Mutating an antibody Fv against an anti-sigma factor antagonist

The target, an anti-sigma factor antagonist: MQMTLGEAGGALVIELRETRLDAAVAIRFKDAIRSATAHPGSPVILDLGKVEFMDSSGLGAIVGAMKLLGPERPLEIAALSPGVRKVFRLTRMDTVFRIHDRAPDAQALPAAG

The starting binder, with VH and VL each numbered sequentially: VH: QVQLVQSGAEVKKPGSSVKVSCKASGGSVRKLFISWVRQAPGQGLEWMGWIYPILGRINYAQKFQGRVIITADESSNTAYMELNSLKSEDTAVYYCAKEPEIDLGLDDEDSLGYLDIWGQGTMVTVSS VL: DIVLTQTPLSLPVSLGDQASISCRSSQSYVDEYGNTFLHWYLQKPGQSPKLLIYKVSNRDSGVPDRFSGSGSGTDFTLKISRVEAEDLGVYFCSQAESSTQFTFGAGTKLELK

This is the structural model for those sequences.
């Protein structure tokens, strides 16, 4: 699972470097998020700027990540492509998450590991 | 083509609860937005809530919040609506209805709130 | 809260007449893709509602072309160019503005004179 970790203003920024978030990737996503969120920071901002395709397995993985973090550590989404934004809209997930137009500029962190 | 078949009519006393089932065939309830809509005798239509089981999403109309419970059971391919603390004003025909299935990754059209297939309705009568 | 006002509440016709039914919304809503989620249903006596028109002007599969929908903003119209006996019943408009605001009009009964 390819991710880049950063910090911005107390938030943990996770850049997903996959171009697809589907069934093939979703299983590994949950483990990678657990590892990444060993770093402190709130909210957790998931940068999906490189993701060009998403299906219901990918959305389910994001919901799973939100549940893993719990209500005290919000998961927020950033940089949705037009296609993925429509997926959030069609599934009404755009009402569940705070969605940023762009990810914040972040200072790089060491890979969790 | 998806079909929705509902449980039979019920007669209930005030203060009790009713649970109406809506069984899907020709498709999976997991992948559908299923709404519940009721119609009191001689009256119009009133939306109660929807469920989208694949993502675990449920929304209720404000007026029913706290009295209605909408669930789905994927193993029986059935959605349920339970209405608690029944009053005579709850006497109505209760419908389940679906929106078109969303096929992510294809040319899906935004389908917010249009109900293309309806169940046959379940009459619930609340009387003492 | 959205209120949909249908007029008339009762529309007596002769077979072959043109019929026009109005639906006025208390709030205008158009999403970022230009969609208005205003829909029309027909309920024949003893039957469940059936979808006729979705998103203002799109006929559902199998709906005859004598049915047309139009409108924008807060004013919407369903027209039947030549009423047939199978068209008799109660017509409902509906509007969805958000995932929690689905509203129906009170209905218009299309009936023989």
């Amino acid at each position: 699972m390819q991710m880049t970790l950063g910090e911005a203003g107390g938030a943990l920024v996770i850049e997903l470097r996959e171009t697809r978030l589907d069934a093939a990737v979703a299983i590994r996503f949950k483990d990678a998020i657990r590892s990444a969120t060993a770093h402190p920071g709130s909210p957790v901002i998931l940068d999906l700027g490189k993701v060009e395709f998403m299906d219901s397995s990918g959305l389910g993985a994001i919901v799973g990540a939100m549940k893993l973090l719990g209500p005290e550590r919000p998961l927020e989404i950033a940089a949705l492509s037009p296609g993925v934004r429509k997926v959030f809209r069609l599934t009404r997930m755009d009402t569940v998450f705070r969605i940023h137009d762009r990810a914040p500029d972040a200072q790089a962190l060491p890979a969790a590991g | 083509q998806v079909q929705l078949v509902q449980s039979g009519a019920e007669v209930k006393k005030p203060g009790s609860s009713v649970k109406v089932s809506c069984k899907a065939s020709g498709g999976s309830v997991r992948k559908l937005f299923i709404s519940w809509v009721r119609q009191a005798p001689g009256q119009g239509l009133e939306w109660m809530g929807w469920i989208y089981p694949i993502l675990g999403r449920i929304n209720y109309a404000q007026k029913f919040q706290g009295r209605v419970i909408i669930t789905a059971d994927e193993s029986s391919n059935t959605a349920y609506m339970e209405l608690n603390s029944l009053k005579s004003e709850d006497t109505a025909v209760y419908y389940c209805a679906k929106e078109p299935e969303i096929d992510l990754g294809l040319d899906d059209e935004d389908s917010l709130g249009y109900l293309d297939i309806w169940g046959q309705g379940t009459m619930v009568t609340v009387s003492s | 809260d959205i209120v949909l006002t249908q007029t008339p509440l009762s529309l007596p016709v002769s077979l072959g007449d043109q019929a026009s039914i109005s639906c006025r919304s208390s709030q205008s809503y158009v999403d970022e893709y230009g969609n208005t989620f205003l829909h029309w249903y027909l309920q024949k006596p003893g039957q469940s509602p059936k979808l006729l028109i979705y998103k203002v002007s799109n006929r559902d599969s199998g709906v005859p072309d004598r049915f047309s929908g139009s409108g924008s903003g807060t004013d919407f119209t369903l027209k039947i160019s030549r009423v047939e006996a199978e068209d008799l019943g109660v017509y409902f408009c509906s509007q969805a503005e958000s995932s929690t605001q689905f509203t129906f009009g009170a209905g218009t009964k299309l009936e023989l004179k």

Every structure here is a prediction, and every verdict on binding is inferred from those structures rather than measured.

1. Q: In the starting design, our first reference, VH Arg57 of CDR-H2 hydrogen-bonds to the backbone of target Arg92 and rests against Met93 and Val96. Is R57H predicted to improve or spoil binding? A: It is predicted to improve it greatly, and this mutant becomes the reference. His57 packs against all three target residues, and VH Leu104 gains contact with target Leu90. Removing a positive charge beside the target's Arg92 probably helps.

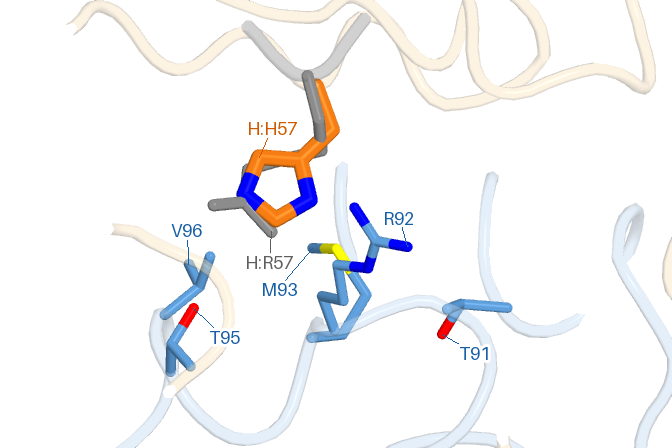
VH R57H near target Arg92, Met93 and Val96, with the old side chain gray, the new one orange and target residues blue. Throughout, dashed lines are the polar contacts of just the one model drawn; the discussion ignores those that don't recur across predictions.

2. Q: VH Glu109, in CDR-H3, only grazes target Leu90. True or false: E109D is expected to cost some binding. A: False; predicted binding is retained, and the reference stays. Aspartate grazes Leu90 too, so shortening this peripheral side chain while keeping its charge seems to matter little.

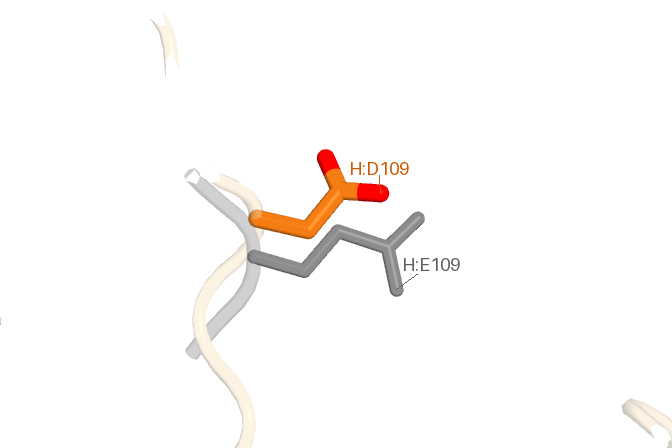
VH E109D, with no target residue close enough to be drawn.

3. Q: VL Thr100, in CDR-L3, has no steady contact with the target. Is T100D predicted to be affinity-enhancing, affinity-reducing or neutral? A: Neutral in the prediction, so it is not adopted. Asp100 forms a salt bridge with target Arg89, packs against Arg92 and hydrogen-bonds to Thr95, while VH His57 loses target Val96. New polar contacts may only repay the cost of taking a charge out of water.

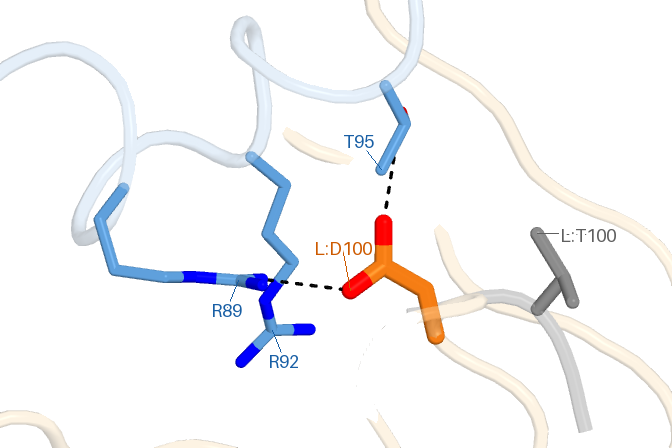
VL T100D with target Arg89, Arg92 and Thr95.

4. Q: VH Leu104 lies against target Asp55, Ser56, Val87, Leu90 and Thr91. VL Asp31 brushes target Arg89, and VL Ser99 packs against Arg92. Is the prediction for VH L104K with VL D31Y and S99K better, worse or a tie? A: Worse, and the reference stays. Lys104 holds no steady contact, Tyr31 still only brushes Arg89, and Lys99 pairs with target Asp94 and touches Thr95. Losing the leucine's broad, partly hydrophobic footprint is a likely cause, though no mutant tests it alone.

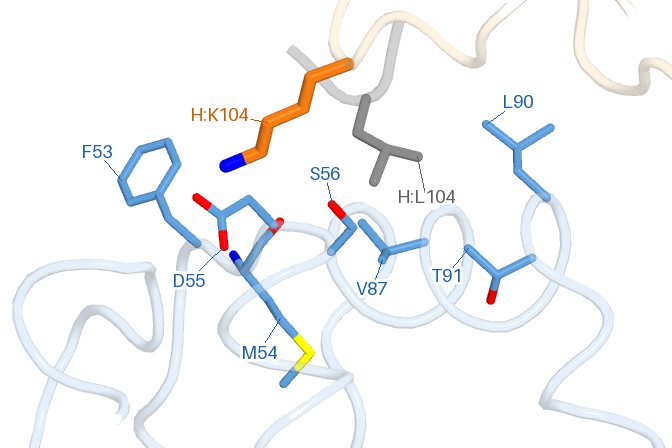
VH L104K with target Asp55, Ser56, Val87, Leu90 and Thr91.

5. Q: VH Leu115 in CDR-H3 and VL Glu97 and Thr100 in CDR-L3 all lack steady target contacts. Should we expect VH L115M with VL E97D and T100D to improve or spoil binding? A: The prediction is an improvement, and all three enter the reference. Asp100 bridges to target Arg89 and packs against Arg92, though it sits near the like-charged Asp94, and VL Ser99 loses Arg92. Met115 and Asp97 make no steady contact. Since T100D alone tied, the gain belongs to the combination, perhaps through loop shape.

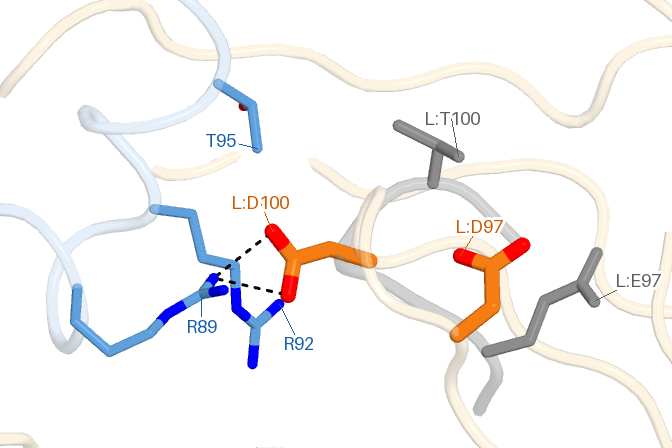
VL T100D and E97D with target Arg89, Arg92 and Thr95.

6. Q: VH Gly105, in CDR-H3, makes no lasting target contact. True or false: G105E is predicted to weaken binding. A: False; it gains predicted binding and becomes the reference. Glu105 only skims target Phe53, but VH Glu109 gains a backbone hydrogen bond to target Lys86, while VH Leu104 loses Val87. Replacing glycine may steady the loop, and a negative charge may suit this basic surface.

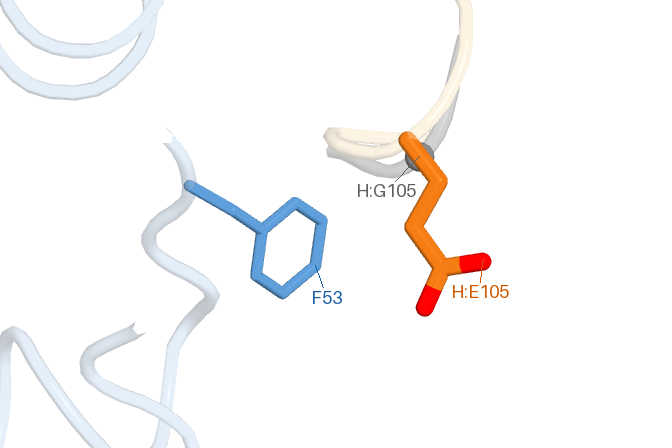
VH G105E with target Phe53.

7. Q: VH Asp110, also in CDR-H3, lightly touches target Lys86 and Leu90. How would you classify the predicted effect of D110I on affinity? A: Strongly affinity-reducing, so the reference stands. The mutant cannot be placed on the target with confidence, leaving no new contacts to read. The aspartate may complement the nearby positive charges or support the loop's shape in a way isoleucine cannot.

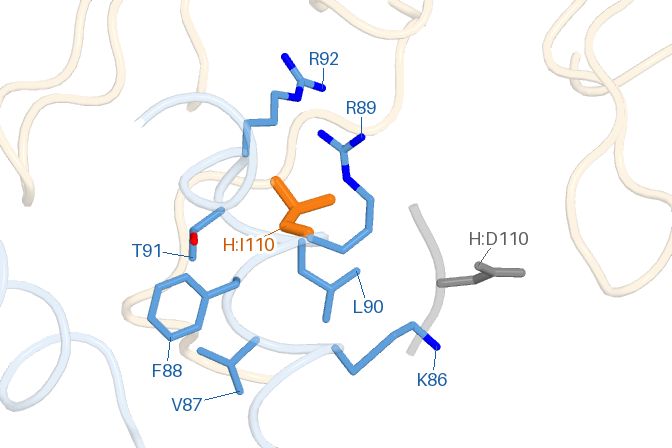
VH D110I laid onto the reference pose, with target residues Lys86 through Arg92.

8. Q: VH Ile54 packs against target Ser56, VL Tyr33 against Lys86 and Arg89, and VL Asp100 bridges to Arg89 beside Arg92 and Asp94. Which prediction fits VH I54L with VL Y33F and D100T: better, worse or tie? A: Worse, and none is kept. Leu54 and Phe33 preserve their contacts, while Thr100 touches Arg92 and Thr95 without the salt bridge. VH Asp110 pairs with Arg89 instead, and VH Glu109 loses its bond to Lys86. Those lost polar links may matter, but the three mutations cannot be separated.

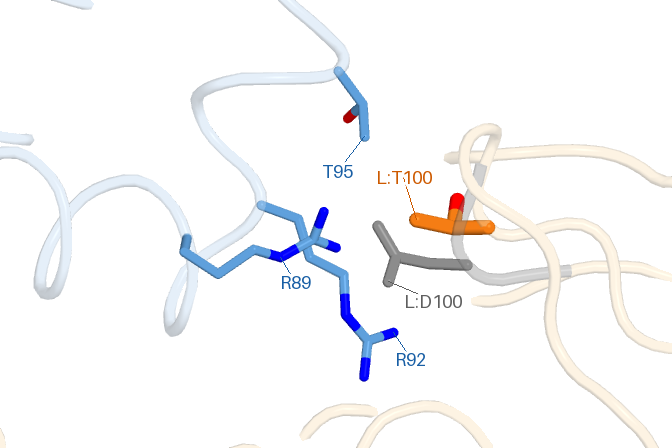
VL D100T with target Arg89, Arg92 and Thr95.

9. Q: VL Ser98, in CDR-L3, is at the fringe of target Arg89 and Thr95. Does S98Y improve or spoil modelled binding? A: It spoils modelled binding and is dropped. Tyr98 merely brushes Thr95, and VH Glu109 loses its bond to target Lys86. The large ring may disturb neighbouring loops without finding a surface of its own.

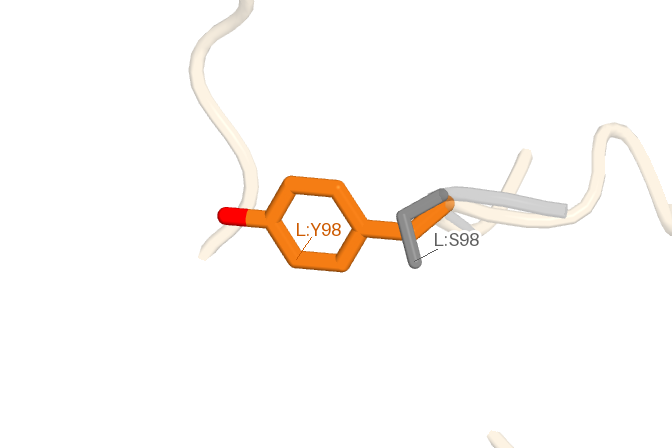
VL S98Y, with no target residue near enough to be drawn.

10. Q: VH Tyr52, in CDR-H2, rests on target Thr91. True or false: Y52T would cost predicted binding. A: True, much predicted binding is lost, and the reference stays. Thr52 hardly reaches Thr91, and VH Ile54 loses target Ser56, despite small packing gains elsewhere. The aromatic ring probably fills space that threonine cannot, and may brace its loop.

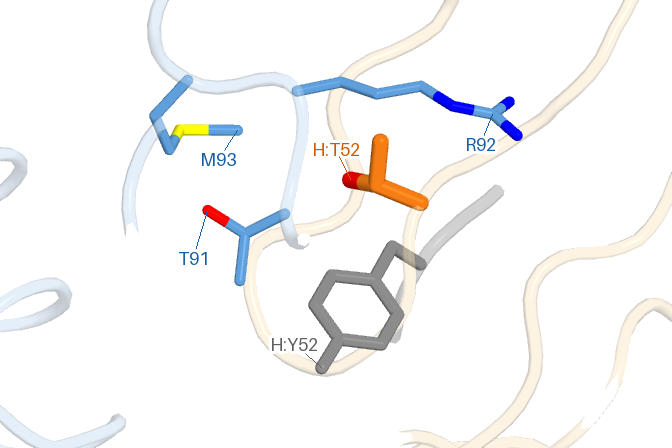
VH Y52T with target Thr91, Arg92 and Met93.

11. Q: VH Phe33, in CDR-H1, packs against target Thr91 and Arg92. VH Ser111 grazes Arg89 and Leu90, and VL Tyr29 grazes Arg89. Is VH F33Y and S111L with VL Y29R expected to enhance affinity, reduce it or be neutral? A: Predicted affinity falls sharply, so we keep the reference. Tyr33 of VH adds hydrogen bonds to the backbone of target Leu90 and Thr91, but Leu111 and Arg29 make no steady contact. The links from VH His57, VH Glu109 and VL Glu32 to the target's Arg92 backbone, Lys86 and Arg85, respectively, break. The interface seems to shift, with no single mutation clearly responsible.

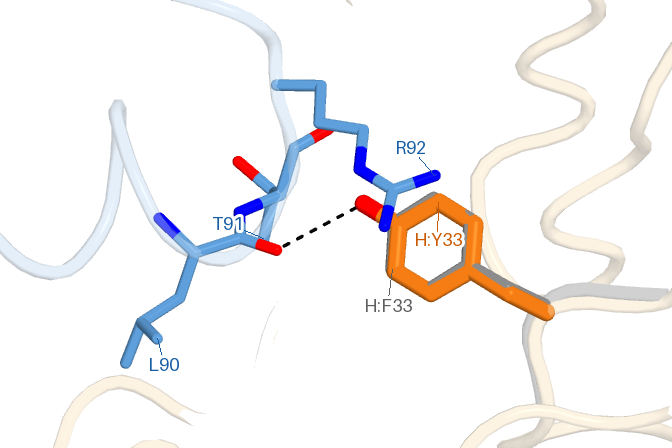
VH F33Y with target Leu90, Thr91 and Arg92.

12. Q: In the current reference, VH His57 hydrogen-bonds to the backbone of target Arg92 and packs against Arg92 and Met93. Tag the prediction for H57I as better, worse or tie. A: Tie, so histidine stays. Ile57 packs against target Val96 instead, VH Asp110 gains a salt bridge with Lys86, and VH Leu104 loses Ser56. With histidine and isoleucine both serving, shedding arginine's charge or length seems more important than that hydrogen bond.

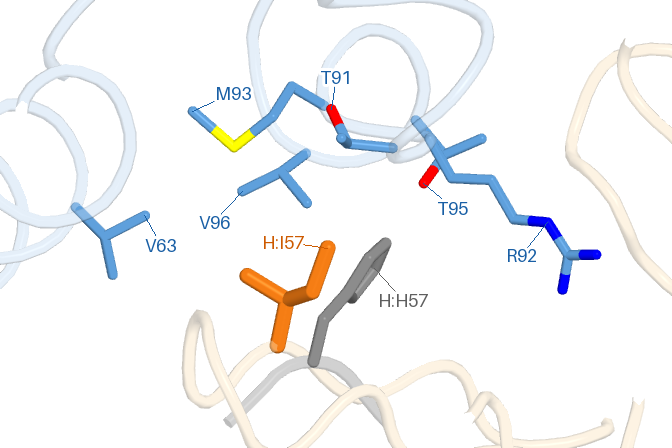
VH H57I with target Arg92, Met93 and Val96.

13. Q: VH Ile54 touches target Ser56, VH Ile102 of CDR-H3 packs against Leu90, and VL Tyr29 skims Arg89. Will VH I54L and I102N with VL Y29R improve or spoil predicted binding? A: They spoil it badly in the prediction and are set aside. Leu54 and Asn102 keep their partners, but Arg29 has none. VL Tyr33 loses target Lys86 and Arg89, and VH Glu109 loses Lys86. A polar amide against Leu90 and an added positive charge near Arg89 are both plausible causes.

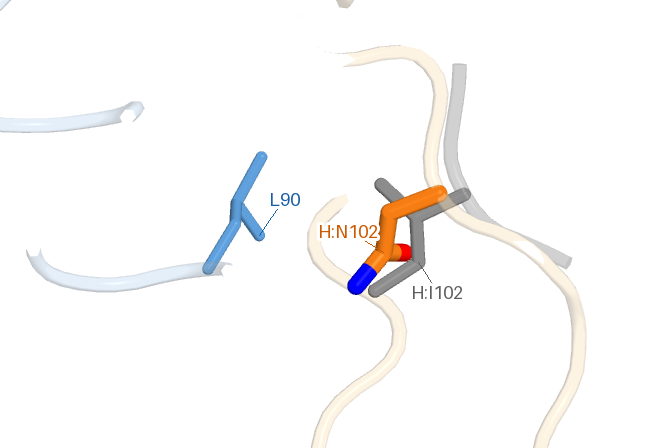
VH I102N with target Leu90.

14. Q: In CDR-L1, VL Tyr29 brushes target Arg89, VL Glu32 forms a salt bridge with Arg85, and VL Tyr33 lies against Lys86 and Arg89. True or false: Y29W, E32D and Y33D together are expected to cost binding. A: True, predicted binding drops, and the reference holds. Trp29 makes no steady contact and the shorter Asp32 scarcely reaches Arg85. Asp33 bridges to Lys86, but VH Glu109 loses its bond there. Negative charge apparently does not make up for lost reach and packing.

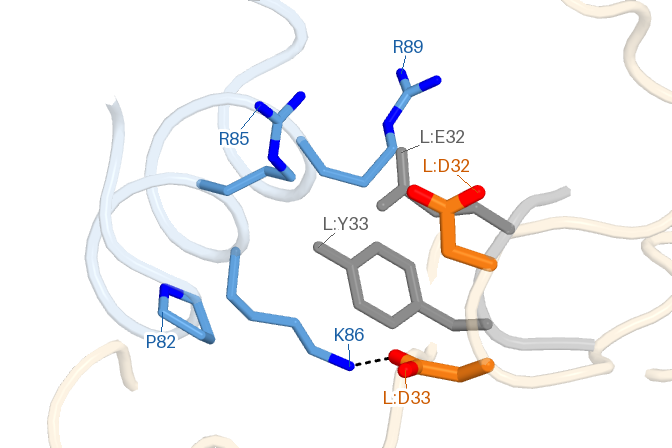
VL Y33D and E32D with target Pro82, Arg85, Lys86 and Arg89.

15. Q: VH Ile102 rests on target Leu90, VL Tyr29 grazes Arg89, and VL Asp100 pairs with Arg89 and touches Arg92. Classify the predicted effect on affinity of VH I102D with VL Y29E and D100Y. A: Strongly affinity-reducing, and the reference is unchanged. No reliable bound arrangement emerges, so any explanation is tentative. Putting a charge against hydrophobic Leu90 and replacing a salt bridge with a bulky ring could each contribute.

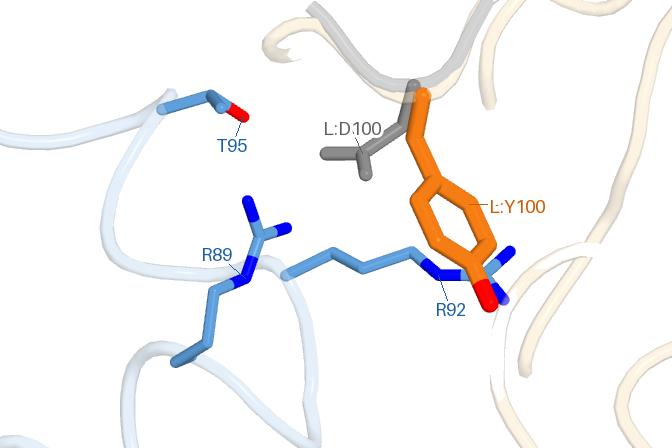
VL D100Y laid onto the reference pose, with target Arg89, Arg92 and Thr95.

16. Q: VH Ser111, in CDR-H3, makes only glancing contact with target Arg89 and Leu90. Is S111P predicted to be better, worse or a tie? A: A tie, so serine stays. Pro111 packs against both residues. The loop seems to tolerate the rigid ring, but the closer contact brings no predicted benefit.

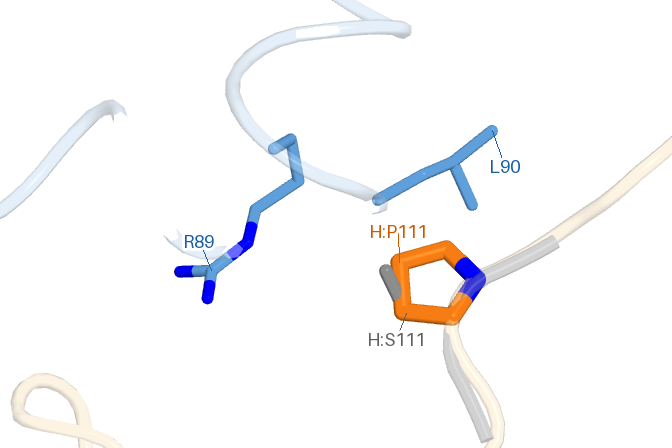
VH S111P with target Arg89 and Leu90.

The best design overall is mutant 6, which carries VH R57H, G105E and L115M and VL E97D and T100D. It has a confidently modelled interface and is predicted to bind far better than the start.

Its sequence: VH: QVQLVQSGAEVKKPGSSVKVSCKASGGSVRKLFISWVRQAPGQGLEWMGWIYPILGHINYAQKFQGRVIITADESSNTAYMELNSLKSEDTAVYYCAKEPEIDLELDDEDSLGYMDIWGQGTMVTVSS VL: DIVLTQTPLSLPVSLGDQASISCRSSQSYVDEYGNTFLHWYLQKPGQSPKLLIYKVSNRDSGVPDRFSGSGSGTDFTLKISRVEAEDLGVYFCSQADSSDQFTFGAGTKLELK

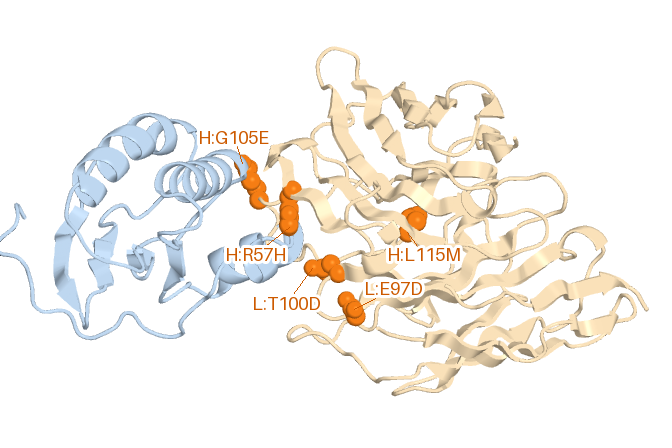
The final complex, with the target pale blue, the binder pale orange and side chains that differ from the start as orange spheres.

The predictions favor a binder that covers target Leu90, Thr91, Arg92 and Met93 with aromatic and aliphatic side chains. VH Phe33, Trp50, Tyr52, Leu55, Ile102 and Leu104 do this, and the large ring at VH 52 has the most direct support. At VH 57, histidine or isoleucine is preferred to arginine.

Around the target's basic residues, the predictions favor well-placed acids: VH Glu99 for Arg92, VL Glu32 for Arg85 and VL Asp100 for Arg89, with VL Tyr33 lying against Lys86 and Arg89. VH Glu105 and Asp110 are also preferred despite little direct contact.

They argue against shrinking VH Tyr52, making VH 110 hydrophobic or putting a bulky ring at VL 98. Less certainly, since these mutations come only in groups, they discourage polar or charged residues at VH 102 and 104 and arginine at VL 29. An extra salt bridge or hydrogen bond does not by itself ensure better predicted binding.